The target is a DUF1493 family protein from Rosenbergiella nectarea, and the sequence used may be a single domain of it. Its site combines a helical surface, where hydrophobic side chains lie beside acidic ones, with an exposed strand near the N-terminus. Every structure and outcome here is a computed prediction, and none has been measured.

Target sequence: MKKINISDDKALQDTFESEDLAALVNDLLSELNIDCENFNMLKYFPWKTKSFFYRHPDNTGKTPLSLRMFVESAKAGRWLYD

Starting design, a 90-residue minibinder: NPNTNKYVIIVLRKRLRSLQRRFFRGLIIGGFVVSIKELERDIEFLESVMERLEEYIKKTDDPDLIDLYNMARRLYELMKFIYDEIKKQQ

The predicted pose of the binder on its target:
Amino acid sequence: MKKINISDDKALQDTFESEDLAALVNDLLSELNIDCENFNMLKYFPWKTKSFFYRHPDNTGKTPLSLRMFVESAKAGRWLYD
Amino acid sequence: NPNTNKYVIIVLRKRLRSLQRRFFRGLIIGGFVVSIKELERDIEFLESVMERLEEYIKKTDDPDLIDLYNMARRLYELMKFIYDEIKKQQ
């Protein structure tokens, strides 16, 4: 069994398209029983990803979303990141 | 065959939900400790499911099949992301 040290501050928005990540977020919140009253989807989306046409995407005003945020919120039973 | 699709949807949805639940909770409990063999097996299973669903989706425009495919694909992409991170640490 291998312990993973994922860069847990890495923005998931850089890896996953916004629609896919939003669906994963809903699944994570539900399956981990995270109270999402404080979860604001607009804080994290829309997110522009780096591409051939967008070498420097502008995500000013959007907050990175990371796996650590879900781990810590699951421990608390509620979304911690206002 | 519509009845066959309905049965396939029910069985696969249950299996995908069970796999997703086990995987998500394993991430929390283990602090990202994952059995690499179990992860490889799960990735192979998801690839098989996606390939099979693509064949059914080509034959019918059933939104339930498309939803299942997207659920499997998203889970596959997350598992691949984590698998690749493990390989970087080796």

At the start, the binder's first helix sets F24 and I28 against target D27, L28, E31, L32, V71 and A74, while R17 and R21 form salt bridges with target E31. Binder F32 and V34 pair through their backbones with the target's strand. The binder's third helix runs across target I6, F16, D20 and L24. Edits always refer to the binder, and each round is compared with the working design, the best one so far.

## Round 1: Q20L and F32L

Q20L with F32L is predicted to be neutral, and neither is kept. The pose shifts, and in the first helix L20 meets target F16 and L24, where the glutamine lay against D27. In the loop, L32 touches target I4 but lacks the phenylalanine's backbone hydrogen bond and its contacts with I6, L67 and V71. Gains and losses may roughly cancel.

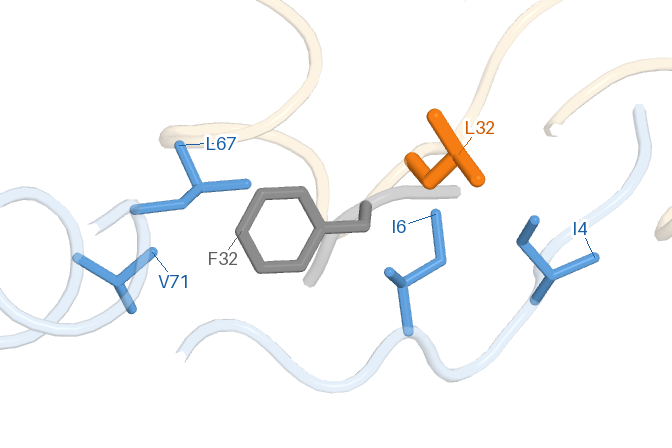
F32L near target I4, I6, L67 and V71, with the old side chain gray, the new one orange and target residues blue. Each close-up shows one of several predicted models, with close polar atoms joined by dashes; only those that persist from model to model count as bonds in the text.

## Round 2: V34L and L78S

V34L with L78S is predicted to be strongly deleterious. The variant cannot be placed reliably on the target. V34 sat in the paired strand against target I4, and L78, in the third helix, covered target F16. Leucine favors strands less than valine, and serine offers an aromatic ring little cover, so either could be responsible.

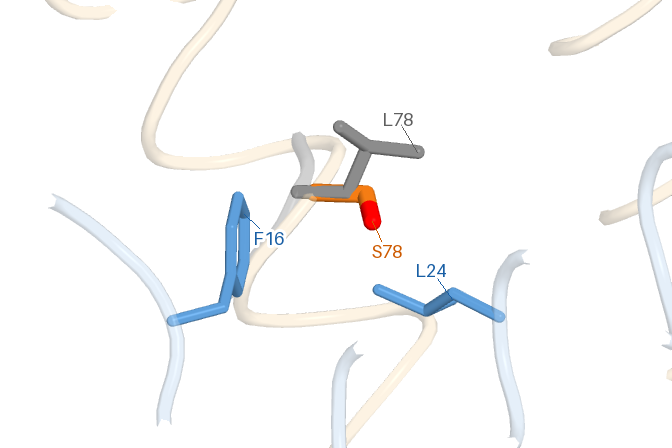
L78S beside target F16 and L24, with the variant laid onto the earlier pose.

## Round 3: F24L and E85D

With F24L and E85D, the modelled interaction gets weaker. No dependable binding mode emerges. F24 spanned target D27, L28 and E31, and E85 in the third helix reached target I6. Both replacements are smaller and may fall short of those partners.

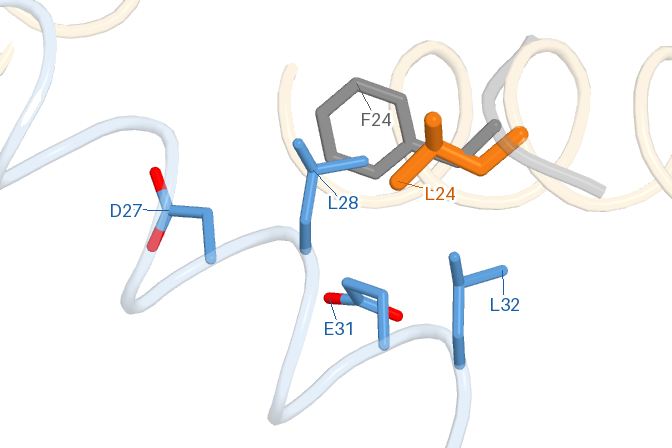
F24L near target D27, L28, E31 and L32, with the variant laid onto the earlier pose.

## Round 4: R74A and L78N

The predicted effect of R74A with L78N is strongly negative. The binder's position becomes uncertain. R74 in the third helix lay along target D20, A23 and L24, a stretch alanine is too short to cover. Asparagine puts a polar amide where leucine met target F16, so both edits probably remove useful packing.

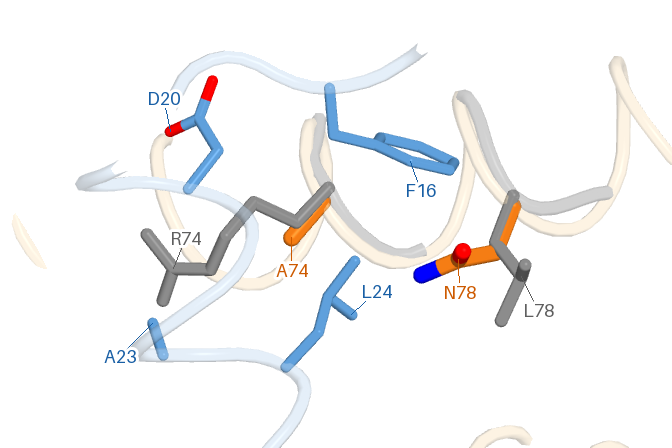
R74A and L78N near target F16, D20, A23 and L24, with the variant laid onto the earlier pose.

## Round 5: V33Y and F81L

V33Y with F81L is predicted to be harmful. In the strand, V33 touched target M1 and K3, and in the third helix F81 touched target K10, L12, T15 and F16. Neither replacement holds a lasting contact. The pose shifts and binder F32 loses target I6, L67 and V71, so the cost may extend beyond the edited positions.

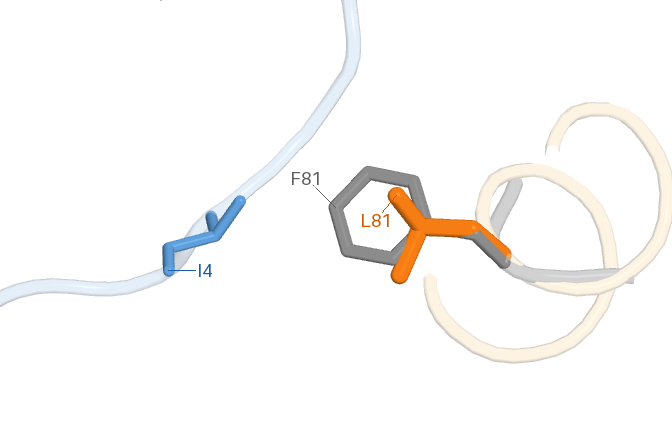
F81L and target I4, with the old binder laid onto the new pose.

## Round 6: E77Y and F81A

For E77Y with F81A, the predicted effect is negative. E77 in the third helix touched target F16 but sat near the like charge of D20. Tyrosine removes that charge, yet neither it nor A81 engages the target steadily. In this design, the lost packing around target F16 may outweigh any relief from repulsion.

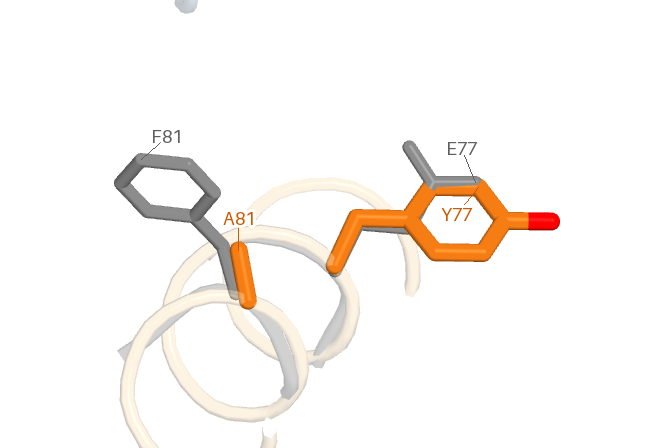
F81A and E77Y, with the old binder laid onto the new pose and no target residue close enough to draw.

## Round 7: F32L and L78F

F32L with L78F is predicted to be beneficial, and both enter the working design. The leucine at 78 touched only target F16, whereas the larger ring reaches L12, T15, F16 and L67 in a shifted pose. L32 retains the backbone bond to target I4 and the packing against L67 and V71. Fuller coverage of the hydrophobic patch by F78 is a plausible explanation, though neither edit is tested alone.

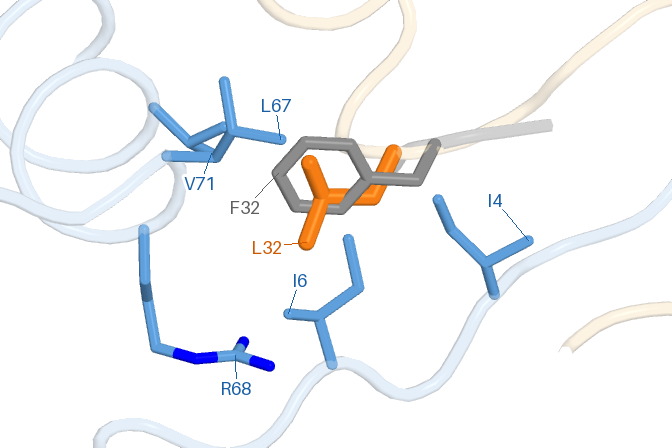
F32L among target I4, I6, L67, R68 and V71.

## Round 8: Q20W and I29W

Q20W with I29W makes the modelled interaction much weaker. W20 extends from the glutamine's partner, target L24, to D27 and E31. Further along the first helix, W29 only grazes target L32 and A74, where isoleucine rested firmly on L32. The bulky rings may displace the helix, since the pose shifts and binder F24 loses target F16 and L67.

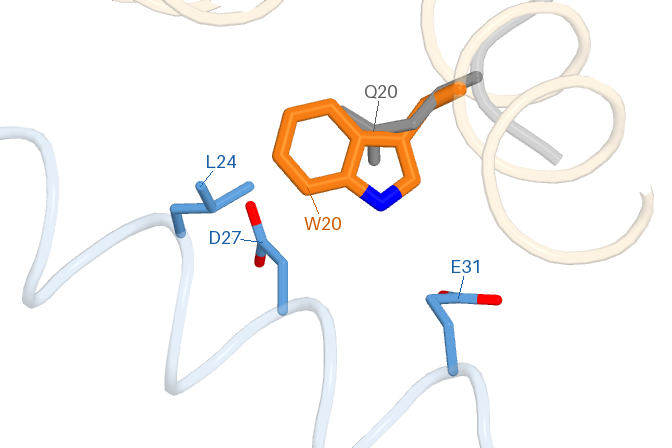
Q20W beside target L24, D27 and E31, with the old binder laid onto the new pose.

## Round 9: Q20L and F78I

Q20L with F78I is predicted to be very harmful. L20 adds target F16 to the existing contact with L24. I78, however, only brushes F16 and gives up the ring's other partners, and binder L32 loses target L67 and V71. Q20L was part of a neutral pair in round 1, which makes the missing ring the likelier cause.

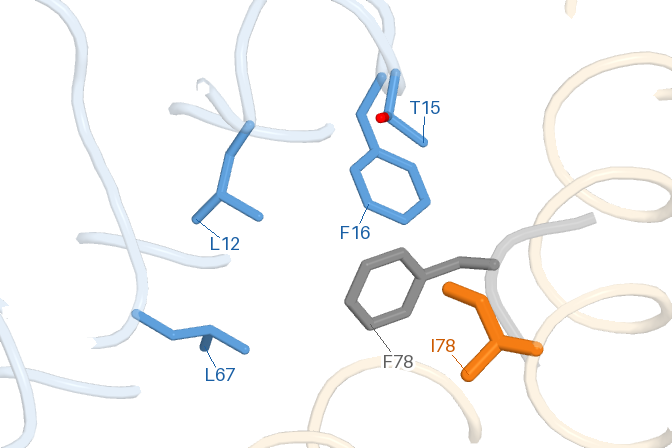
F78I near target L12, T15, F16 and L67.

## Round 10: F81A and Q89N

The predicted effect of F81A with Q89N is positive, and both are carried forward. By now F81 touches only target K10, and Q89, at the end of the third helix, touches target N5. Neither replacement makes a steady contact, while binder L27 gains target I4 and binder M71 gains D20. These contacts do not clearly explain the improvement. F81A was part of a deleterious pair in round 6, but F78 may since have taken over the hydrophobic patch, making the ring at 81 dispensable.

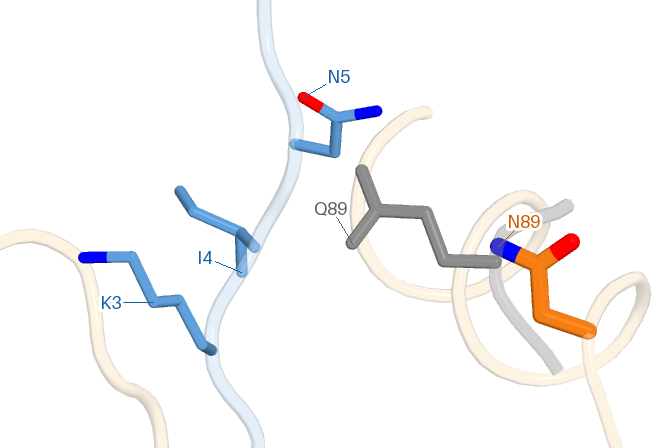
Q89N beside target K3, I4 and N5.

## Round 11: E77K and E85K

E77K with E85K is predicted to be helpful, and the working design takes both. Neither glutamate had a stable partner at this stage. K85 forms a salt bridge with target D9 and a hydrogen bond to the backbone of S7, while K77 lightly touches target F16 and D20. The pose shifts, bringing binder R17 into a salt bridge with target E31 and binder Q20 into a hydrogen bond with D27. Replacing negative charges with positive ones probably suits this acidic surface.

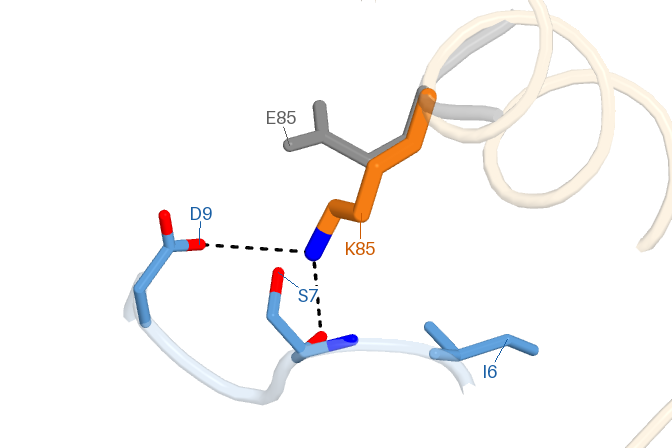
E85K near target I6, S7 and D9, with the old binder laid onto the new pose.

## Round 12: R74I and I86A

The modelled interaction gets much weaker with R74I and I86A. The variant has no trustworthy placement. Isoleucine lacks the reach and charge that R74 brought to target D20, A23 and L24. Alanine removes most of the side chain that I86, late in the third helix, laid against target I4 and I6. Both losses may count.

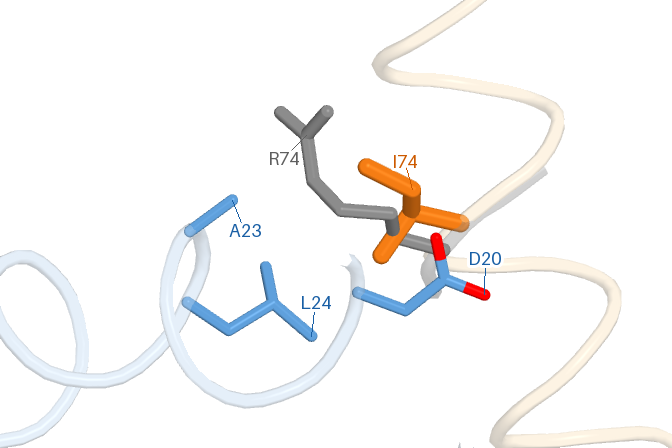
R74I beside target D20, A23 and L24.

## Round 13: R74I and A81M

R74I with A81M is predicted to be deleterious. The binder adopts a different pose altogether. I74 lands on target L12, T15 and F16, away from the arginine's partners, and M81 meets target L32 and V71, whereas A81 had come to rest on F16. The added hydrophobic surface may encourage this alternative arrangement.

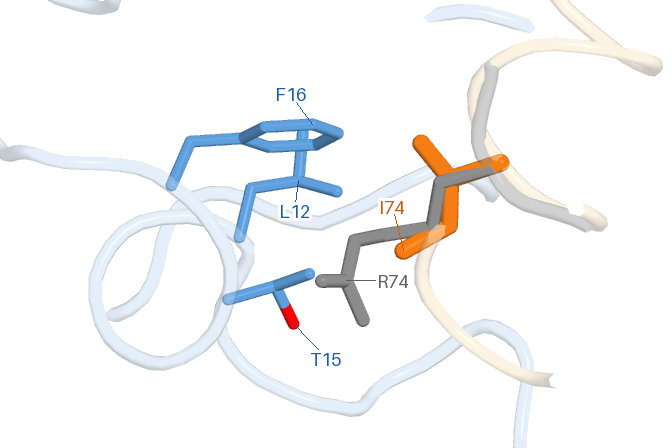
R74I near target L12, T15 and F16, with the old binder laid onto the new pose.

## Round 14: F24Y and R74Y

F24Y and R74Y together have a negative predicted effect. Y24 keeps the phenylalanine's contacts and adds target L24. Y74 stays against target D20 and A23 and forms a hydrogen bond with E19, but leaves L24. Elsewhere, binder R17 loses its salt bridges with target D27 and E31, so the new contacts may not repay the lost charge pairing.

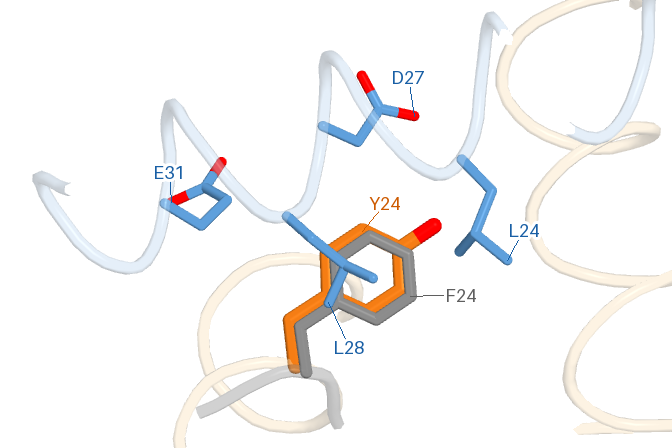
F24Y against target L24, D27, L28 and E31.

## Round 15: S18G and V33Q

S18G with V33Q is predicted to be harmless but no improvement, so neither is adopted. Position 18 in the first helix has no regular target contact before or after. Q33 keeps the valine's packing against target K3 and N5 and adds a hydrogen bond to N5. That gain may be offset as binder I36 and K85 lose their hydrogen bonds to the target's backbone.

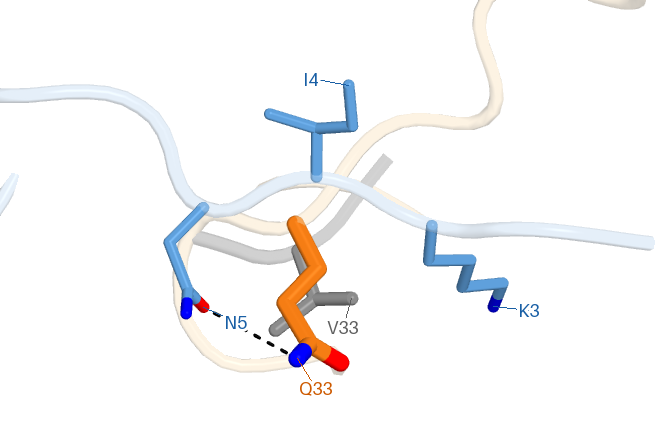
V33Q beside target K3, I4 and N5.

## Round 16: F24A and I28R

For F24A with I28R, the predicted effect is heavily negative. No credible arrangement of the complex is found. Alanine strips away the ring that covered target L28 between D27 and E31. Arginine puts a charge where I28 nestled among target L32, F70 and V71. Positive charge probably fits poorly in this nonpolar part of the site.

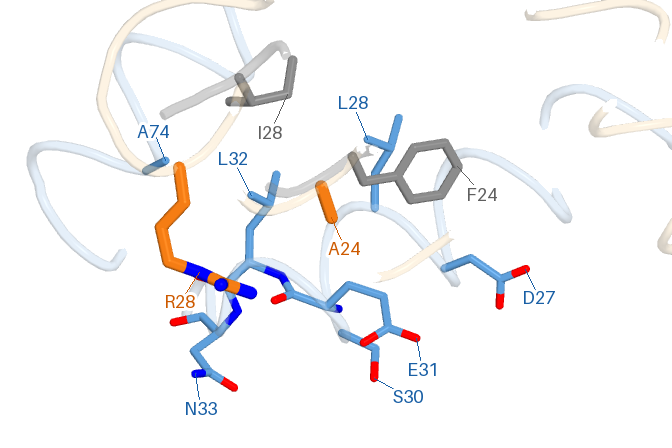
I28R and F24A near target D27, L28, E31, L32 and A74, with the variant laid onto the earlier pose.

## Round 17: L27F and R74F

L27F with R74F is predicted to be severely deleterious. Where the binder sits is again unresolved. L27 in the first helix only skimmed target I6, and a ring there might crowd its neighbors. F74 cannot offer the arginine's flexible chain and positive charge beside target D20, though the two effects cannot be separated.

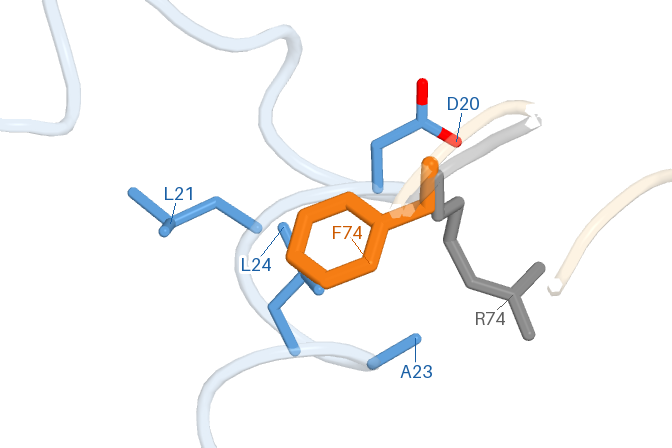
R74F near target D20, L21, A23 and L24, with the variant laid onto the earlier pose.

## Round 18: Q20M and R41K

Q20M with R41K leaves the modelled interaction far weaker. M20 lies against target D27 and E31 but cannot reproduce the glutamine's hydrogen bond to D27. In the second helix, K41 loses the arginine's faint contact with target M1. Binder R17 also loses its salt bridge with D27, and binder R21 and F24 their packing against E31, suggesting that Q20 helps organize this polar cluster.

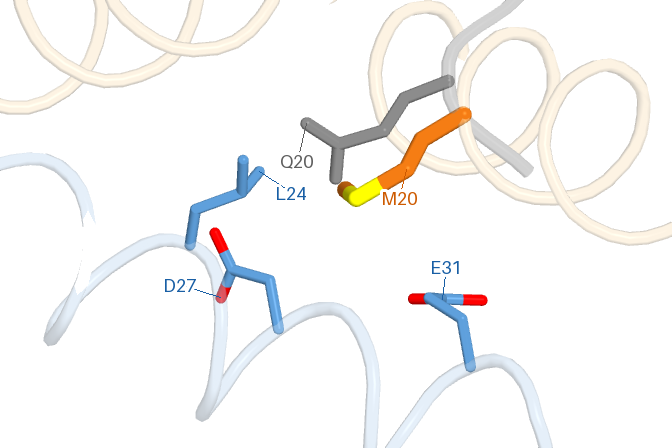
Q20M beside target L24, D27 and E31.

## What the target wants

The best design overall is the working design from round 11, carrying F32L, E77K, L78F, F81A, E85K and Q89N. Its predicted binding is far better than that of the start, and its interface is modelled with confidence.

Final design: NPNTNKYVIIVLRKRLRSLQRRFFRGLIIGGLVVSIKELERDIEFLESVMERLEEYIKKTDDPDLIDLYNMARRLYKFMKAIYDKIKKNQ

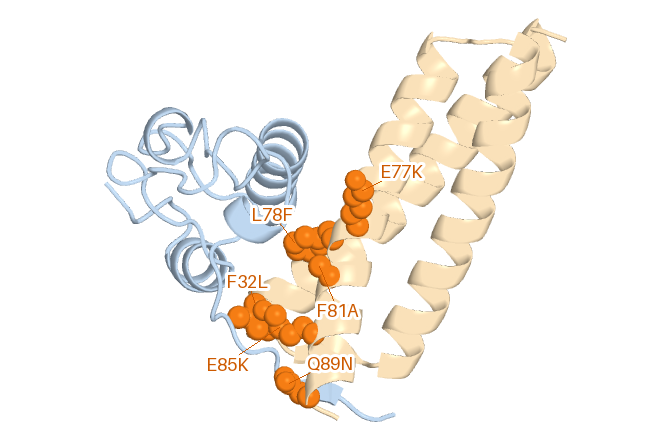
The whole final complex, with the target pale blue, the binder pale orange and side chains that differ from the start as orange spheres.

The predictions favor hydrophobic packing bordered by positive charge, although the paired edits leave individual contributions uncertain. Binder F78 supplies an aromatic ring against target F16, L24 and L67, and with it present, alanine suffices at 81. Binder F24 covers target L28, and the aliphatic I28, I29 and L32 cover the patch formed by target L32, L67, F70 and V71. Binder I82 and I86 provide similar side chains for target I6 and I4.

The target's exposed strand calls for a backbone partner. Binder L32, V34 and I36 pair with target I6, I4 and K2, a register two residues along from the starting one.

Around the acidic border, the predictions favor long basic side chains and hydrogen bond donors. Binder R17, Q20 and R21 serve target D27 and E31, R73 and R74 sit by target D20 with K77 nearby, and K85 pairs with target D9.

The changes to avoid, on these predictions, are small or polar residues at 78, a charge at 28, and nonpolar replacements for Q20 once it bonds to target D27. F24 and R74 are best left alone, since every variant replacing either has a weaker modelled interaction.